Engineer: What surface does the binder cover on this target, a bacterial NIPSNAP domain-containing protein?

Analyst: Mostly helices, with adjoining strands and loops. All structures and verdicts here come from computation, not from measured affinities.

Engineer: The target sequence is MIYELREYRIKPGCLQEFVRFMDEELLPFQASKGVTVVGSFTVPQDPSRYVWIRAFANERERERICQAVYGSSEWEERFGPKCDELMEAQGLQVSLLEPTPGSRLQ

The starting nanobody, numbered sequentially along its chain, is QVQLVQSGGGLVQAGGSLRLSCAASVRSFSNYKMGWYRQAPGKQRELVADIITPSSINYADSGKGRFTISRDNAKNTVYLQMNRLKPEDTAVYYCHAEFLYRVGDEAWGQGTQVTVSS

Predicted structure:
């Protein structure tokens, strides 16, 4: 499996709304397109940070699924604009990860 | 999928100015980091400037203080204002778009020649 560590910076005062938006709307949408949602997290005592991990079977599937998510009218008209409202684009970081042989996530 | 249409290049005298424009064919333009790169003959393509928001701009040292990047999200357009041009600025200039939410999702314009004579 291929894993993505996704780190977001959340605008002041927006963390609770962002968490609700992710849990209730955006993550279910990504799952409906074939994304495996591994987990989503906040950082204790840092309301500016949101972290989540998604997974794909391989690089070909990552490309296909991401096209279905980001090429959708739902992303362009609803989810992208909502992200712009609640988070800071300059703080977005994405890291591609592969499991180590001893990882419980394979 | 992202198409970038560049304009504004050409021939200019040293000390002159040019404004490059690049229009993007997307609906969510604000989700893109926009940038300008250049490639002079015999050299590698190098960053000139990029922009996410007005508070998130990077400039390469070669044009710092002379070049200004800006964007108009209502027009899906990024600009490069180049002042006090030097013969060393002669290059093909490329518009670049990188989608913020997916690694490796990028597009390039076809390039526009900027020639600074003196």

Does L100I, in binder CDR3, favour binding or disfavour it?

Analyst: Disfavours it, by prediction. Neither design has a reliable pose, so contacts cannot say why. The start remains the baseline.

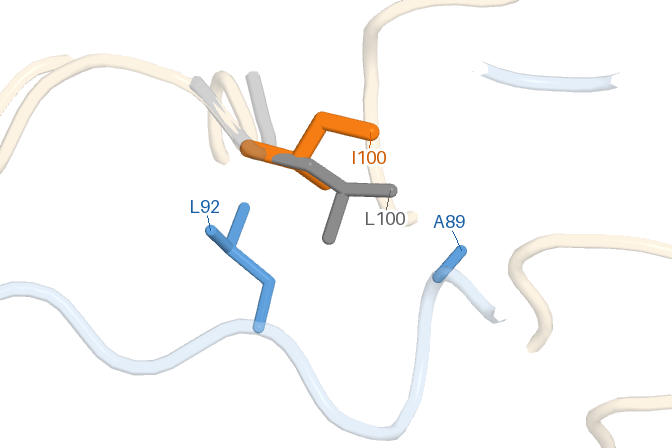
L100I near target A89 and L92, with the old side chain gray, the new one orange and target residues blue. Throughout, dashed lines are the polar contacts of just the one model drawn; some don't hold up in repeat predictions, and the text doesn't count them.

Engineer: Which way does binding move with N31S+L100I?

Analyst: Upward in the model, so both edits enter the baseline. A pose emerges: CDR1's S31 hydrogen-bonds to target W75, while I100 grazes target A89 and L92. Since L100I alone loses ground, the small polar serine probably makes the difference.

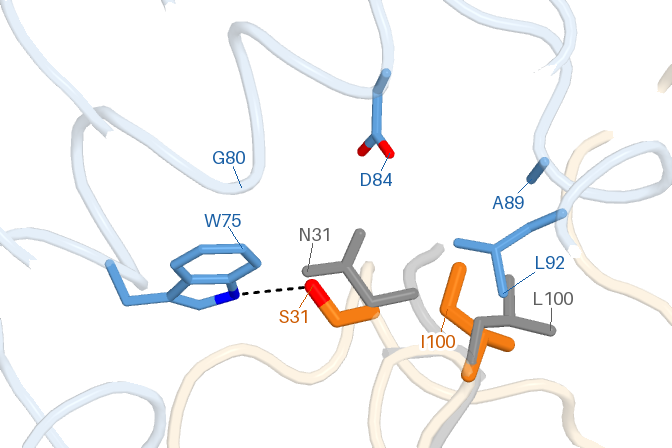
N31S+L100I near target W75, A89 and L92.

Engineer: What is the expected effect of Y101E+V103Q, in CDR3?

Analyst: Much weaker predicted binding, with no dependable pose. In the baseline, Y101 lies against target Y70, W75 and L92, its backbone hydrogen-bonded to target R6, and V103 meets target V94. Polar replacements plausibly suit these greasy contacts poorly.

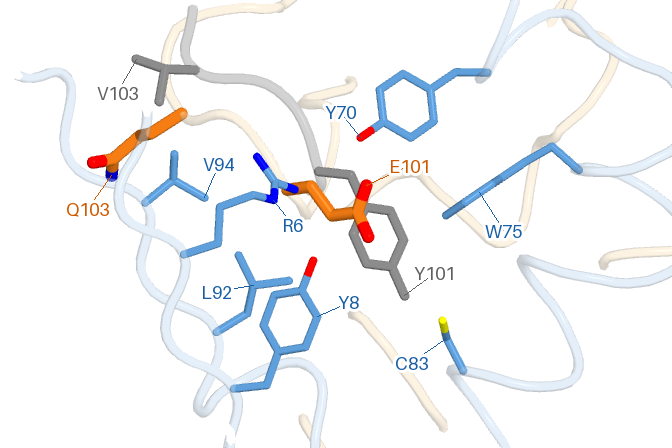
Y101E+V103Q laid onto the earlier pose, near target Y70, W75 and V94.

Engineer: Does I52L+F99Y+Y101E favour binding?

Analyst: It strongly disfavours it in the model, and the pose becomes uncertain. Besides Y101, it alters CDR2's I52, which rests on target A89 and Q90, and CDR3's F99, which touches target Y70. The recurring glutamate is suspect, but not isolated.

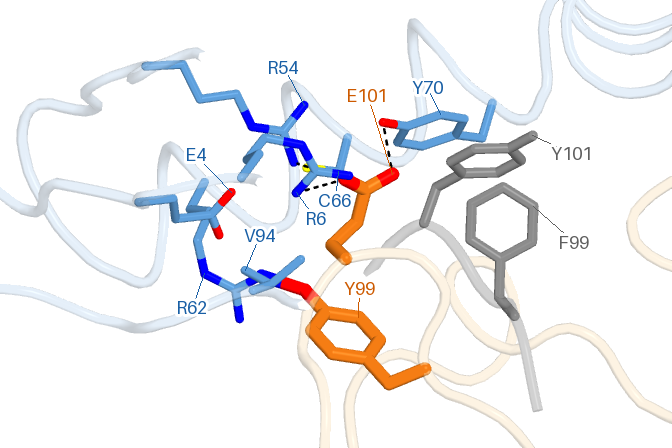
Y101E and F99Y near target R6, R54 and Y70.

Engineer: Which direction for I52T+Y101R?

Analyst: Sharply downward, as computed, again without a settled pose. Threonine offers target A89 less nonpolar surface, and arginine puts charge where a ring sat; either could hurt.

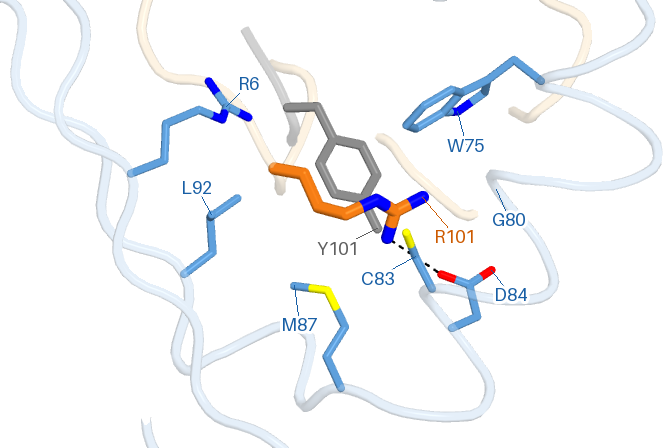
Y101R near target R6, W75 and D84.

Engineer: What should I expect from R27L+F99W?

Analyst: A large predicted loss, and no trustworthy pose. CDR1's R27 forms a salt bridge with target E76 and hydrogen-bonds to the target's G71 backbone; leucine's side chain can do neither. Tryptophan may also crowd target Y70.

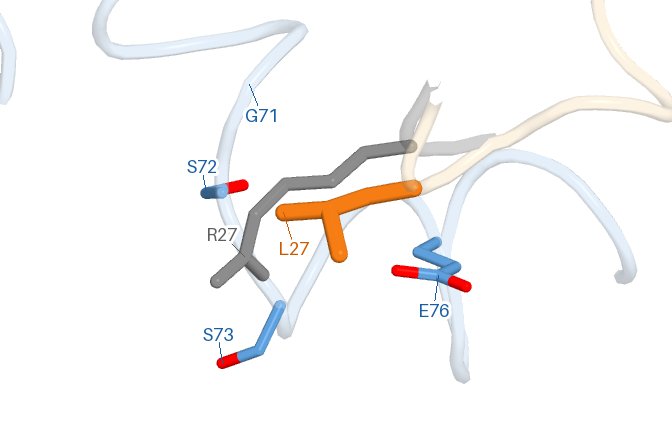
R27L laid onto the earlier pose, near target G71 and E76.

Engineer: Is Y101I alone favourable or unfavourable?

Analyst: Very unfavourable, by prediction, with the pose unresolved. Hydrophobicity alone seems insufficient: branched isoleucine lacks a flat ring to set against target Y70 and W75.

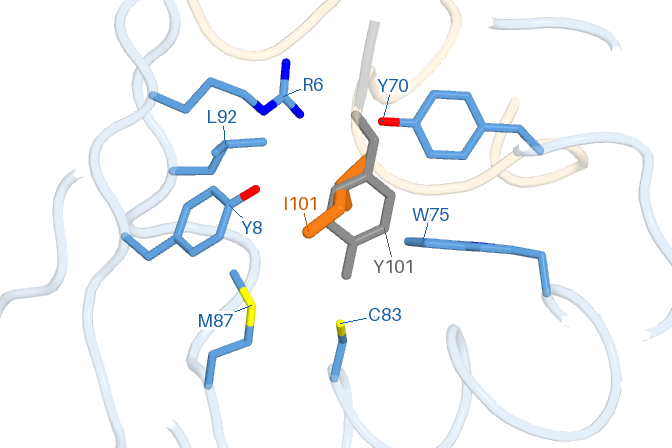
Y101I near target Y70, W75 and L92.

Engineer: Where does S28Q+D105Y take binding?

Analyst: Far upward in the model, and both edits are kept. In CDR1, Q28 retains serine's contact with target E76 and reaches further, hydrogen-bonding to W75 and the Y70 backbone. CDR3's Y105 brushes target Q67, where aspartate had no lasting contact. Binder Y101 gains a hydrogen bond to target D84, and binder R102 to target Q67 and the E63 backbone, though R27 loses its G71 bond. The credit cannot be divided.

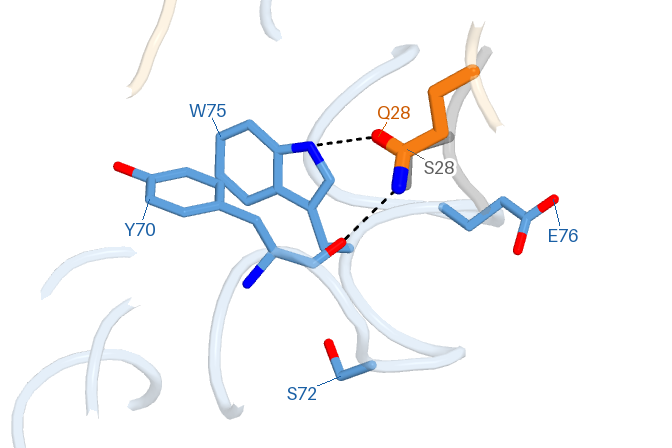
S28Q near target Y70, W75 and E76.

Engineer: What is expected of S56F+Y101D?

Analyst: Greatly diminished binding, with no convincing pose. Aspartate removes the ring and would sit near acidic target D84, while phenylalanine may be too bulky where CDR2's S56 touches target Q90.

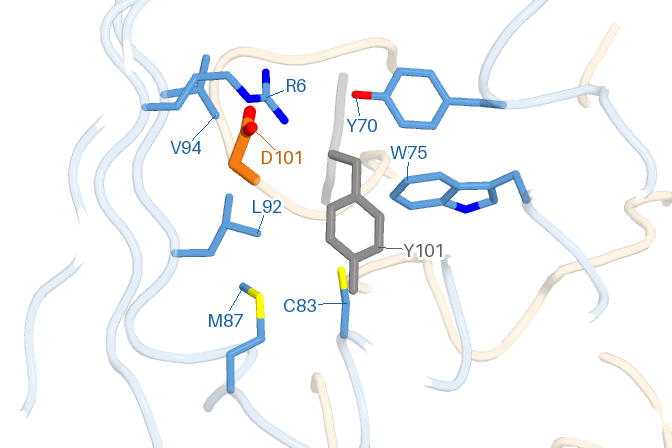
Y101D laid onto the earlier pose, near target Y70, W75 and C83.

Engineer: Does Y101W help or hinder?

Analyst: It helps, by prediction, and joins the baseline. Tryptophan gives up the hydrogen bond to target D84, but keeps the backbone bonds to R6 and Y70 and the contacts with Y70, W75, C83 and L92. It also reaches Y8 and M87, so the larger ring probably fills this hydrophobic pocket better.

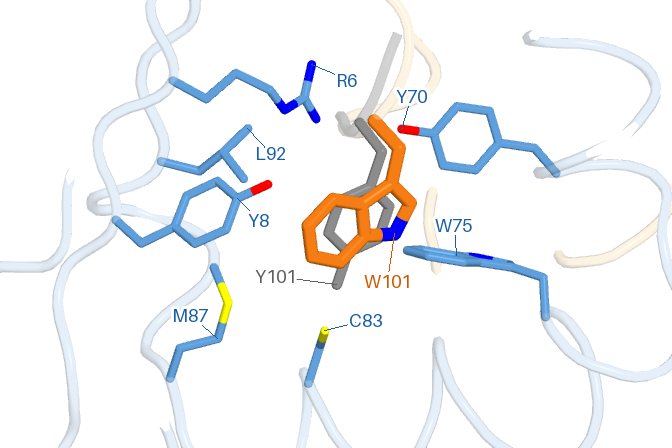
Y101W near target Y8, W75 and M87.

Engineer: Which direction for Q28Y+W101Y?

Analyst: Steeply downward in the model. Y28 spreads over target W75, E76, G80 and P81 and hydrogen-bonds to D84. But both edited positions lose their hydrogen bonds to target Y70, position 101 lets go of Y8, C83 and M87, and binder R102 releases Q67.

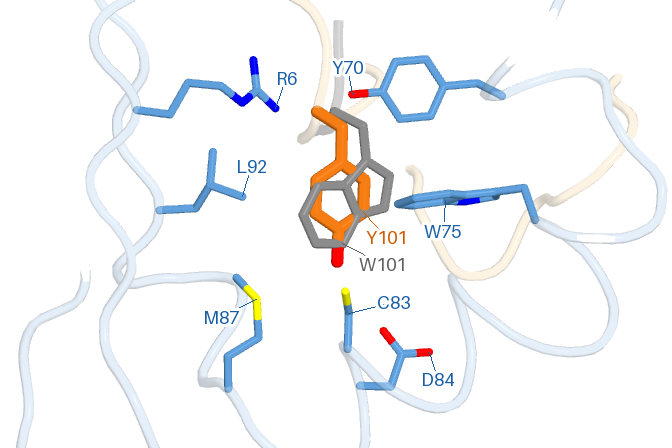
W101Y near target Y70, W75 and M87.

Engineer: And the expected effect of Q28Y alone?

Analyst: Much weaker predicted binding. With W101 present, Y28 touches only target E76, apparently gaining nothing for glutamine's lost hydrogen bond to the Y70 backbone.

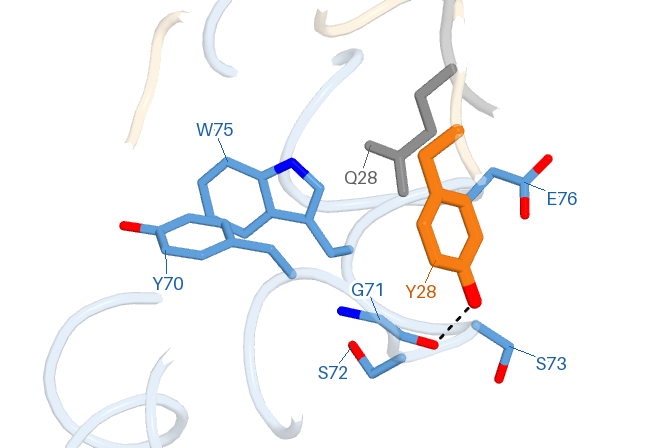
Q28Y near target Y70, W75 and E76.

Engineer: Does F99D favour binding?

Analyst: It heavily disfavours it, as modelled. Phenylalanine leans on target Y70, whereas aspartate holds no stable contact. W101 also loses its backbone bond to Y70, suggesting that F99 steadies the loop in this baseline.

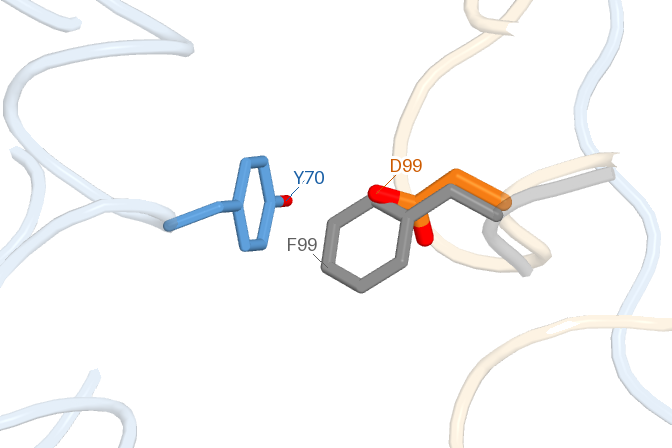
F99D near target Y70.

Engineer: Which way with F99D+W101Y?

Analyst: Far downward, by prediction. D99 again finds no steady partner, Y101 covers less of the pocket, and Q28 loses its bond to target Y70. New contacts from Q28 to target W75 and I100 to target A89 apparently cannot compensate.

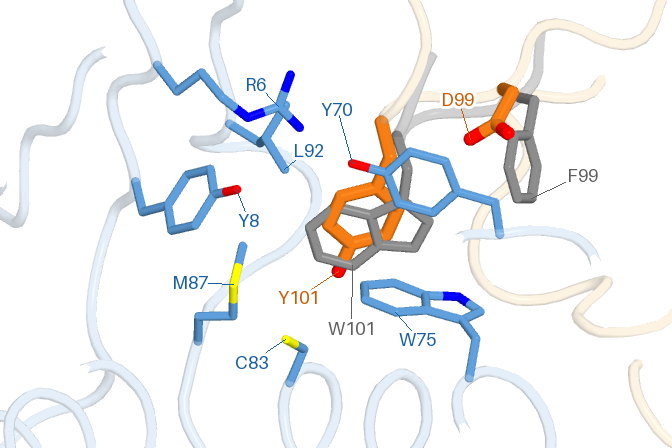
F99D+W101Y near target Y70, W75 and L92.

Engineer: What is the expected effect of Q28Y+F99D+W101Y?

Analyst: Enhanced predicted binding, making this the baseline. D99 only skims target Y70 and Y101 keeps its smaller footprint, but CDR1 engages broadly. Y28 lies along target W75, E76, G80, P81 and D84, hydrogen-bonding to D84. Binder S30 also bonds to D84, S31 bonds to W75, and R27 gains contact with S72.

Q28Y and F99D each do badly alone or paired with W101Y, so the gain belongs to the combination. Perhaps smaller residues at 99 and 101 let CDR1 settle closer.

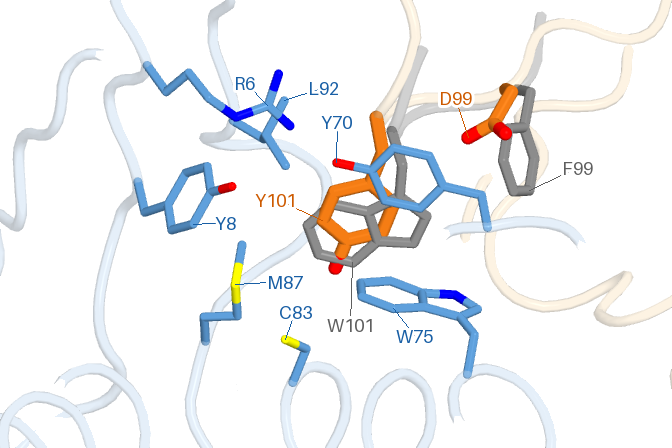
W101Y and F99D near target R6, Y70 and W75.

Engineer: Is R27S+Y28K+Y101F favourable?

Analyst: Strongly unfavourable in the model, leaving no credible pose. It removes the salt bridge to target E76, the ring along the helix and the hydroxyl at binder 101 together, so none can be blamed alone.

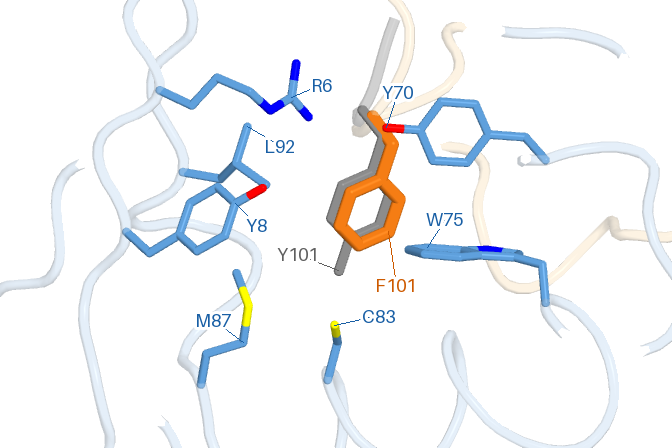
Y101F near target Y70, W75 and L92.

Engineer: Which direction for S30R+I52K+V103E?

Analyst: Sharply downward, as computed. R30 turns serine's hydrogen bond with target D84 into a salt bridge, and Y101 gains a backbone bond to target R54. However, K52 loses target Q90, E103 loses L96, and R27 loses S72. Charges replacing nonpolar side chains may cost more than the bridge earns.

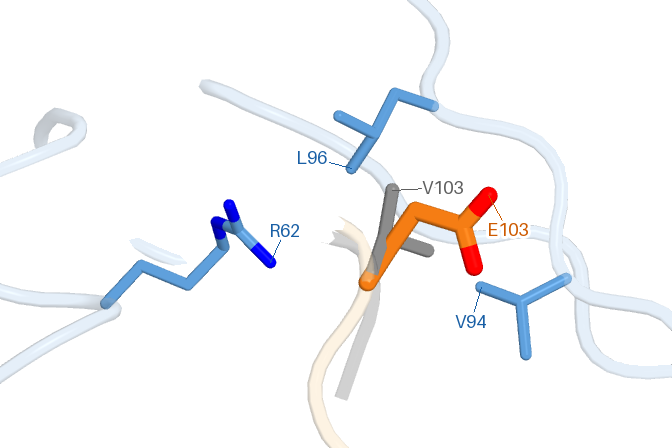
V103E near target R62, V94 and L96.

Engineer: Which design is best overall?

Analyst: The Q28Y+F99D+W101Y variant, which is S28Y+N31S+F99D+L100I+D105Y relative to the start. It is predicted to bind far better than the start, with a confident interface.

Its sequence is QVQLVQSGGGLVQAGGSLRLSCAASVRYFSSYKMGWYRQAPGKQRELVADIITPSSINYADSGKGRFTISRDNAKNTVYLQMNRLKPEDTAVYYCHAEDIYRVGYEAWGQGTQVTVSS

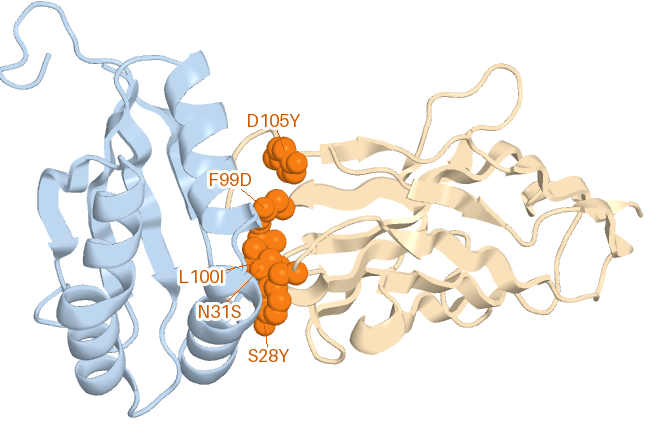
The final complex, target pale blue and binder pale orange, with side chains that differ from the start as orange spheres.

Engineer: What does this target want from a binder?

Analyst: The predictions favour tyrosine or tryptophan at binder 101, against target Y70, W75 and L92, with its backbone bonded to R6. In CDR1 they favour arginine at 27 for target E76, and serines at 30 and 31 for D84 and W75. Nonpolar I52 and I100 cover target A89, V103 covers V94 and L96, and R102 hydrogen-bonds to Q67, though these preferences are not isolated.

Positions 28, 99 and 101 are best chosen together: Q28 and F99 suit W101, while Y28 and D99 do better still with Y101. The predictions argue against partial swaps between those sets, against aliphatic or charged residues at 101 and, less certainly, against charges at 52 and 103.